# An antibody Fv against a Bacillales XRE family regulator

The target is an XRE family transcriptional regulator from Bacillales, or possibly one domain of it.

Target sequence: MPINGYPKFKSYLVEFGIRQEEVAEILGMSREKLNTILNGRRNADFSMSEIIVLADRFKWSPEDVDRIFFTQNVANMQR

Starting Fv: VH: EVKLEESGGGLVQPGGSMKLSCVASGFNQLPYIINWVRQSPEKGLDWVAEIKKTLDGVVTHYAESVKGRFTISRDDSKNSVYLQMNNLRPEDTGIYYCTPNIHDENYWGQGTLVTVSA VL: DVVMTQTPLSLPVSLGDQASISCRSSQSLLNVFGIMQLHWFLQKPGQSPKLLIYKASNRASGVPERFSGSGSGTDFTLKISRVEAEDLGVYFCSQDFQTPWTFGGGTKLEIK

Here is the predicted structure of the unmutated complex.
């Protein structure tokens, strides 16, 4: 089975020194729940409202949102 | 919560240069988006510049009135943002604040006064 | 640039009165994610601006419940249900829908 999750988002967090605890606080969720989503366990995903909260907090463009949350599956199909 | 503290202001003659500093305290990381905003009696609150970490690297934006004269930069190892101001004009006089994106917390500090006067 | 028009410029009140301040933008401040990019600040004499209301209607941390924000699109209102002495000062609306950020001209809330 293909690995789900958000590897580009995880890479962005590491590159810019954003802690997973901070993301969990922004979204009002436990660190454990966030980790489940980020690693794609049990088909866990962000809700659209959670994605919107993050996009507003980080001032992402629609293109950024697409690249972070929606192009992982496309990127996984590239060579 | 991140607190941002401004410094480096003072009196300078027209045509002079000055470098402002903004230091994050209370946390171990500099916000990924920082803005400079200034305030004067004549113009009120006036946005100056933005530095932003993006997926494609660090980008900057400037108000038209300062473009080509001011340079915003960041040094994450020092939790600092800087505003290099060159060729200063009397209309650049004001209190300069650094602040992250506007959200649920107040980050506006005391600011640092820049006076450009002959 | 987005022009922010704030009225009135001066708002004299008695303590305990309700106060209402209007802000109008030259274009919609609703972003593509459905979030209104309009904020309110209070600047007390000799102090820096302090955030009161963010995203049109949300009170910032520590802001009393007597402050409320409303409106959408281009027309926004800040209300103070019962003015206290600590509320006196200058109120600004601002937008960060796009750069440059722009600000209203301010409303001075003062005692009659």
């Amino acid at each position: 089975m293909p690995i789900n999750g958000y590897p580009k988002f995880k890479s962005y967090l590491v590159e810019f020194g954003i802690r997973q605890e901070e993301v969990a606080e922004i979204l009002g969720m436990s660190r454990e729940k966030l980790n489940t989503i980020l690693n794609g366990r049990r088909n866990a995903d962000f809700s659209m409202s959670e994605i919107i909260v993050l996009a507003d907090r980080f001032k992402w463009s629609p293109e950024d949102v697409d690249r972070i949350f929606f192009t992982q599956n496309v990127a996984n199909m590239q060579r | 919560e991140v607190k941002l503290e401004e410094s480096g202001g003072g009196l300078v003659q027209p045509g002079g240069s000055m470098k402002l500093s903004c230091v994050a305290s209370g946390f171990n990381q500099l916000p990924y988006i920082i803005n400079w905003v200034r305030q004067s009696p004549e113009k009120g609150l006036d946005w100056v510049a933005e530095i932003k970490k993006t997926l494609d690297g660090v980008v900057t934006h400037y108000a038209e009135s300062v473009k080509g004269r001011f340079t915003i930069s960041r040094d994450d190892s020092k939790n600092s943002v800087y505003l290099q101001m060159n060729n200063l004009r009397p209309e650049d006089t004001g209190i300069y604040y650094c602040t992250p994106n506007i959200h649920d917390e107040n980050y506006w500090g005391q600011g640092t006064l820049v006076t450009v006067s002959a | 640039d987005v022009v922010m028009t704030q009225t009135p410029l001066s708002l004299p009140v008695s303590l305990g009165d309700q106060a209402s301040i209007s802000c109008r933008s030259s274009q919609s401040l609703l972003n593509v994610f459905g979030i209104m990019q309009l904020h309110w600040f209070l600047q007390k004499p000799g102090q820096s601006p302090k955030l009161l209301i963010y995203k049109a209607s949300n009170r910032a941390s520590g802001v009393p419940e007597r402050f409320s924000g409303s409106g959408s699109g281009t027309d926004f209102t800040l209300k103070i249900s019962r003015v206290e002495a600590e509320d006196l000062g200058v109120y600004f609306c601002s937008q960060d829908f796009q750069t440059p950020w722009t600000f209203g001209g301010g409303t001075k809330l003062e005692i009659k």

The site combines two parts of the target: a stretch from Y12 to E22, and helices between I52 and I68 with a connecting loop at K59, W60 and S61. Numbering is sequential along each chain, not by an antibody scheme. Binder residues are labelled heavy or light, and all others belong to the target.

Structures and outcomes are computed, not measured: binding changes show how a prediction model rates each variant's interface. Each variant is built on and compared with the reference, the best design so far.

## The heavy-chain loops

Q: What does heavy N to R at position 101 do?

A: Predicted affinity is far lower. Heavy N101, in CDR-H3, rests against K59. A positive charge beside that lysine may be unwelcome here, but the variant's placement is too uncertain to tell.

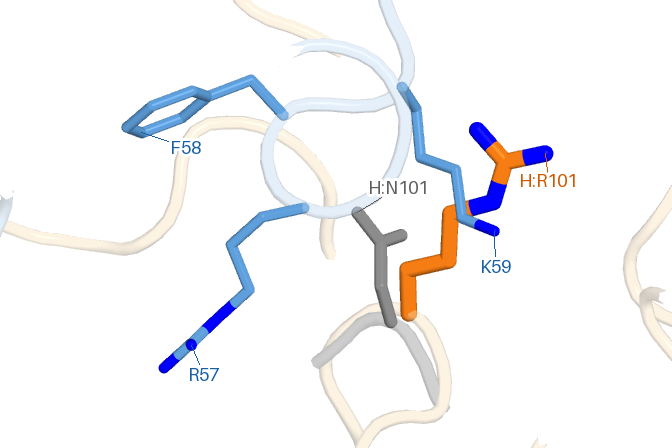
Heavy N101R is overlaid on the reference pose near target R57, F58 and K59, with the old side chain gray, the new orange and the target blue. Only one of the repeated predictions is pictured each time, with dashes for its possible hydrogen bonds; the text counts only contacts that most of the models share.

Q: What about heavy L to Y at position 55, heavy D to R at position 56 and light F to V at position 33?

A: The variant ranks far lower and has no reliable pose. In the reference, heavy L55 lies against Y12, D64, R67 and I68, heavy D56 pairs with R67, and light F33 covers I52, A55, P62 and V65. Added bulk, reversed charge and a lost ring could each contribute.

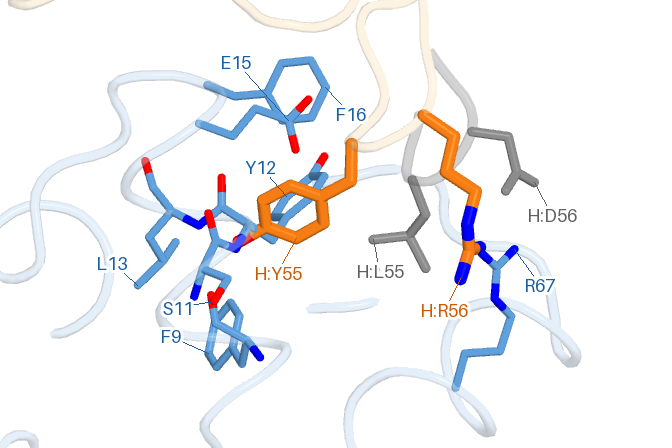
Heavy L55Y and D56R are overlaid on the reference pose near target Y12, E15, F16 and R67.

Q: How does heavy K to R at position 52 fare?

A: Predicted binding is weaker. The CDR-H2 lysine donates a hydrogen bond to the K59 backbone. Arginine could do likewise, but with no dependable pose, the drop is unexplained.

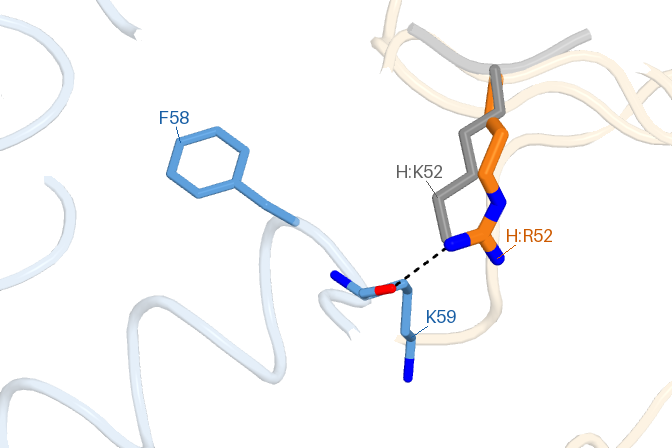
Heavy K52R is shown with target F58 and K59.

Q: Does heavy I to M at position 34 matter?

A: Predicted affinity is about the same, and the reference stays. Neither side chain at this CDR-H1 position touches the target consistently.

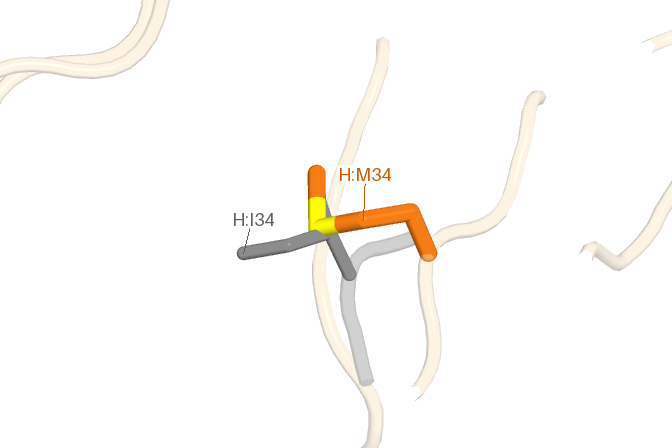
Heavy I34M has no target residue close enough to draw.

## The target's nonpolar patches

Q: What if heavy K to R at position 52 comes with light F to W at position 33?

A: Predicted binding is stronger, and this becomes the reference. Heavy R52 keeps the K59 backbone bond. Light W33, in CDR-L1, retains phenylalanine's contacts, adds D56 and S61, and hydrogen-bonds to the W60 backbone. Light N31 gains a bond to D56, while light I35 leaves I52. Since the arginine alone ranks lower, tryptophan makes the difference in this pair, probably through its broader ring and NH donor.

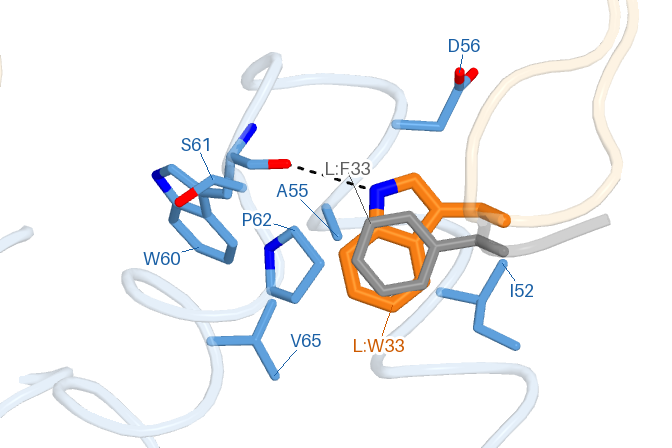
Light F33W is shown with target I52, A55, W60, P62 and V65.

Q: What follows from heavy Y to I at position 32?

A: This variant ranks higher and is carried forward. In the reference, the CDR-H1 tyrosine leans only on F58. Isoleucine meets F16, I18 and F58, suggesting that its branched hydrocarbon fits this nonpolar cluster.

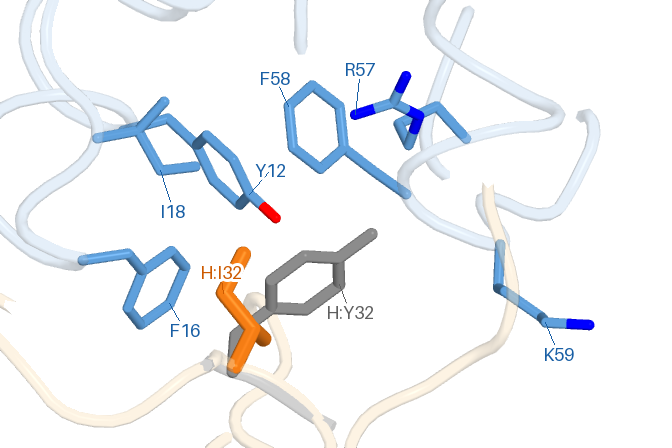
Heavy Y32I is shown with target F16, I18 and F58.

## The K59 loop and its flanks

Q: How do heavy R to S at position 52, heavy L to V at position 55 and light D to N at position 96 combine?

A: Predicted affinity is far lower, and the binder cannot be placed with confidence. Serine is probably too short for the K59 backbone bond, and valine has less reach toward Y12 and I68. Asparagine removes the charge behind CDR-L3's salt bridge to K59. Their separate effects are unknown.

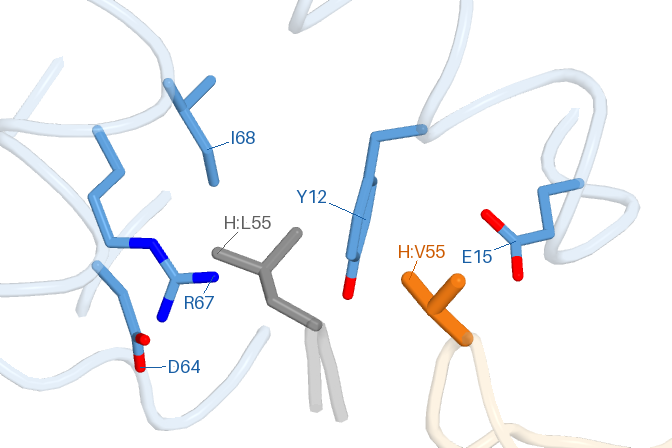
Heavy L55V is overlaid on the reference pose near target Y12, D64, R67 and I68.

Q: And heavy N to E at position 28, I to Q at position 32 and T to L at position 54?

A: Together they rank far lower, with an uncertain pose. In the reference, heavy N28 has no regular contact and heavy T54 only grazes F16. Putting polar glutamine into the F16, I18 and F58 cluster is a plausible cost, though it is not tested alone.

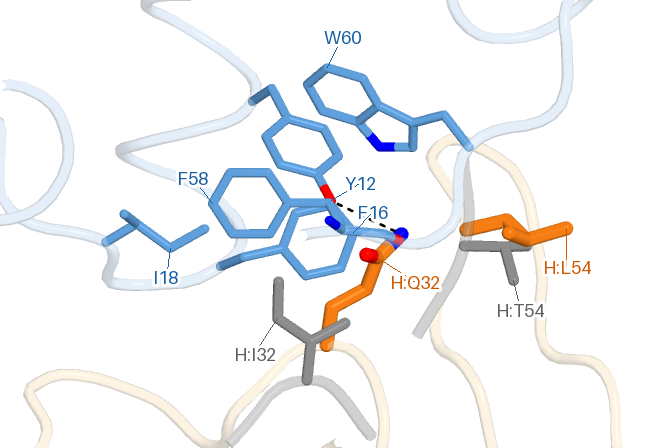
Heavy I32Q and T54L are shown with target F16, I18 and F58.

Q: What comes of heavy T to I at position 54, light V to L at position 32 and light I to L at position 35?

A: Predicted binding is much weaker. The light leucines keep their predecessors' contacts with P62 and D56, and heavy I54 brushes E15 as well as F16. Heavy R52 gains an F58 backbone bond, but heavy L55 trades D64, R67 and I68 for E15. That shift in CDR-H2 may explain the loss.

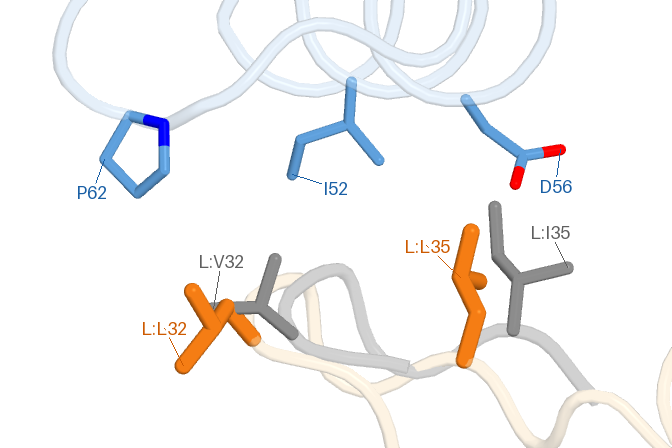
Light I35L and V32L are shown with target I52, D56 and P62.

## Around R57 and F58

Q: What happens with heavy Q to I at position 29, I to Y at position 32 and N to R at position 101?

A: Predicted affinity is far higher, making this the new reference. Heavy I29 gives up glutamine's contacts with G17, but heavy N28 now bonds to that backbone, and heavy L30 and P31 settle on F16 and I18. The restored heavy Y32 touches F58 and hydrogen-bonds to E22 and R57, while heavy R101 stays against K59. Light W33 loses D56.

CDR-H1 appears to resettle, with neighbors covering the nonpolar cluster in place of heavy I32. No substitution can take sole credit, and the earlier drop with heavy R101 alone shows that context matters.

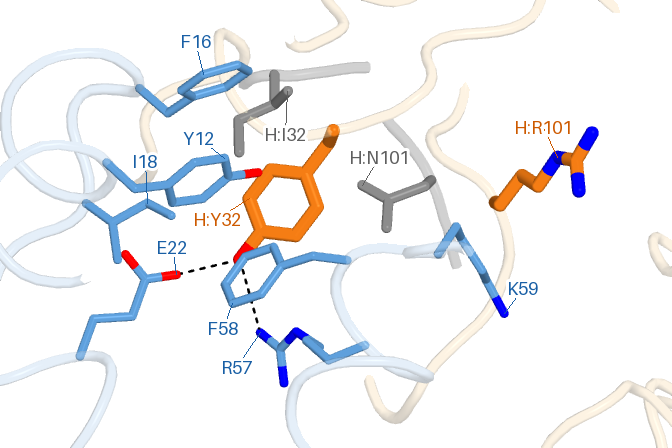
Heavy I32Y and N101R are shown with target E22, R57, F58 and K59.

Q: Where do heavy R to K at position 52, heavy H to W at position 103 and light W to Y at position 33 lead?

A: The ranking barely moves, so the reference stays. Heavy position 52 loses its backbone bonds to F58 and K59, and heavy 103 exchanges its bond and packing with R57 for a faint K59 contact. Light Y33 keeps I52 and A55 and bonds to the W60 and S61 backbone, but leaves P62 and V65. The contacts do not explain why these losses cost so little.

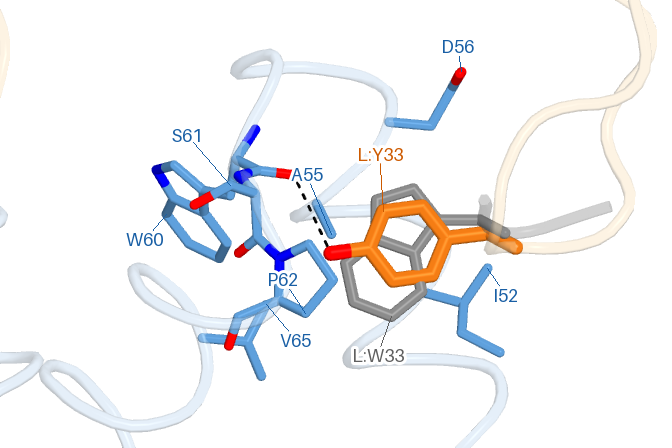
Light W33Y is shown with target I52, A55, W60, S61 and P62.

## CDR-H2 and the surrounding loops

Q: What is the effect of heavy L to G at position 55?

A: Predicted binding is far weaker. Leucine sits against Y12, F16, D64 and R67, whereas glycine merely skims E15. The salt bridges from heavy K53 to E15 and heavy D56 to R67 also disappear, suggesting that leucine holds the loop in place.

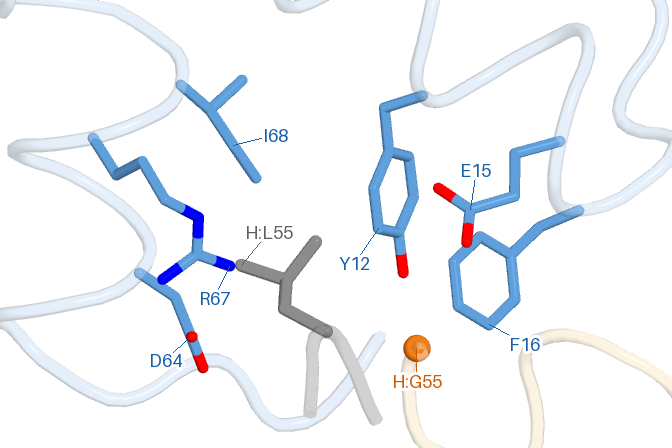
Heavy L55G is shown with target Y12, E15, F16 and R67.

Q: What about light W to Y at position 101?

A: Predicted affinity is essentially unchanged, and the substitution is not kept. Neither CDR-L3 ring makes a lasting target contact. Light Q37 loses its bonds to D56 and K59, with little apparent cost.

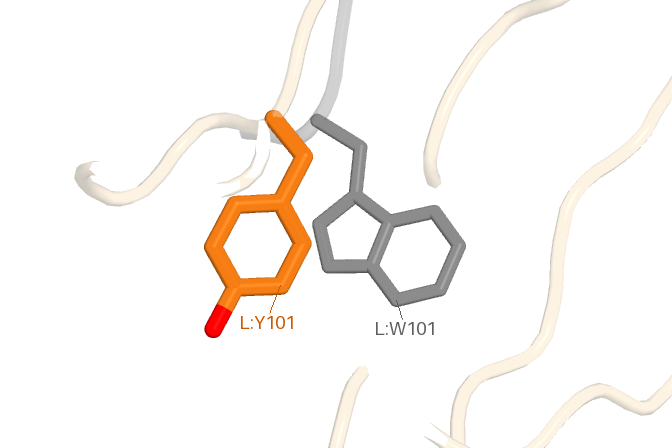
Light W101Y has no target residue near enough to draw.

Q: How do heavy Y to R at position 32, heavy Y to H at position 107 and light V to I at position 32 fare?

A: The variant ranks lower. Heavy R32 forms a salt bridge with E22 but lacks tyrosine's R57 bond and F58 packing, and heavy P31 also leaves F58. Heavy 107 loses a marginal R57 contact, light I32 stays on P62, and light W33 regains D56. The new charge pair may not make up for uncovering F58.

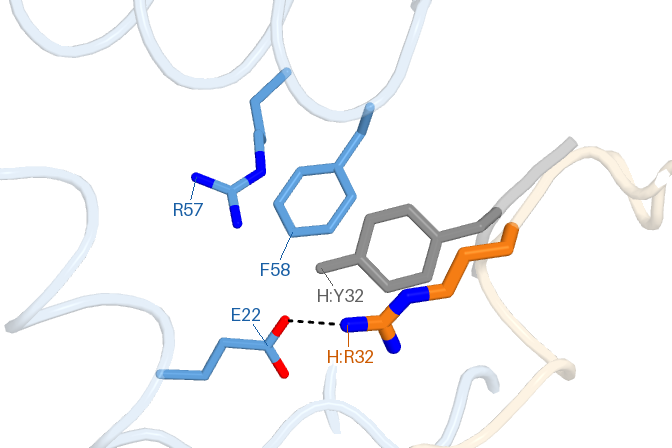
Heavy Y32R is shown with target E22, R57 and F58.

Q: What results from heavy R to I at position 52, heavy D to Y at position 104 and light Q to Y at position 37?

A: Predicted affinity is much lower, and no trustworthy pose emerges. Isoleucine's side chain cannot bond to the F58 and K59 backbone, and tyrosine cannot replace heavy D104's salt bridge to R57. A ring at light 37 may disturb glutamine's bonds to D56 and K59. Any of these could contribute.

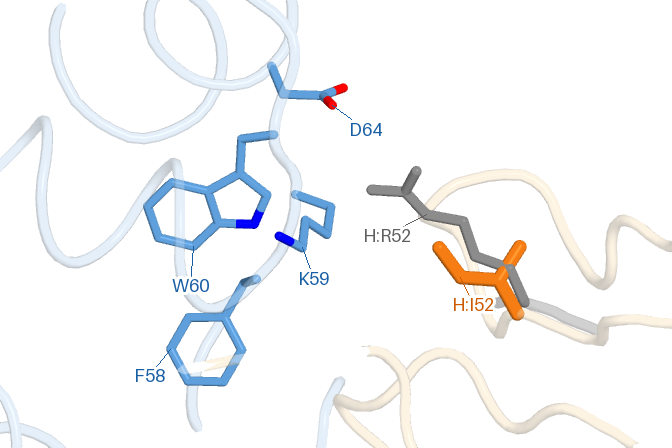
Heavy R52I is overlaid on the reference pose near target F58, K59 and W60.

## What this target wants from a binder

The best design carries heavy Q to I at position 29, K to R at position 52 and N to R at position 101, plus light F to W at position 33. It ranks far higher than the start, with a confidently predicted interface.

Final Fv: VH: EVKLEESGGGLVQPGGSMKLSCVASGFNILPYIINWVRQSPEKGLDWVAEIRKTLDGVVTHYAESVKGRFTISRDDSKNSVYLQMNNLRPEDTGIYYCTPRIHDENYWGQGTLVTVSA VL: DVVMTQTPLSLPVSLGDQASISCRSSQSLLNVWGIMQLHWFLQKPGQSPKLLIYKASNRASGVPERFSGSGSGTDFTLKISRVEAEDLGVYFCSQDFQTPWTFGGGTKLEIK

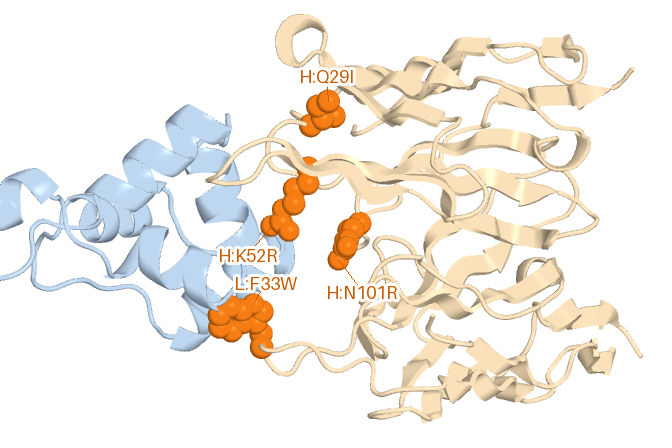
The final complex shows the target in pale blue, the binder in pale orange and side chains that differ from the start as orange spheres.

The predictions favor leucine at heavy 55, against Y12 and F16, and a large aromatic at light 33 that covers I52 and A55 while bonding to the W60 backbone. They also favor nonpolar cover for F16, I18 and F58, supplied by heavy I32 or by heavy L30 and P31 alongside Y32.

Around these patches, the best model matches the target's charges: heavy K53 with E15, heavy D56 with R67, heavy D104 with R57 and light K55 with D56. Most of these pairs are not tested individually. Heavy 52 is best kept long and basic, and arginine there or at heavy 101 appears in higher-ranking designs only with other substitutions.

The clearest thing to avoid is removing the side chain at heavy 55. On evidence from combined substitutions, the predictions also disfavor shortening heavy 52, shrinking light 33, placing glutamine or arginine at heavy 32, and removing the acids that face R57, K59 and R67.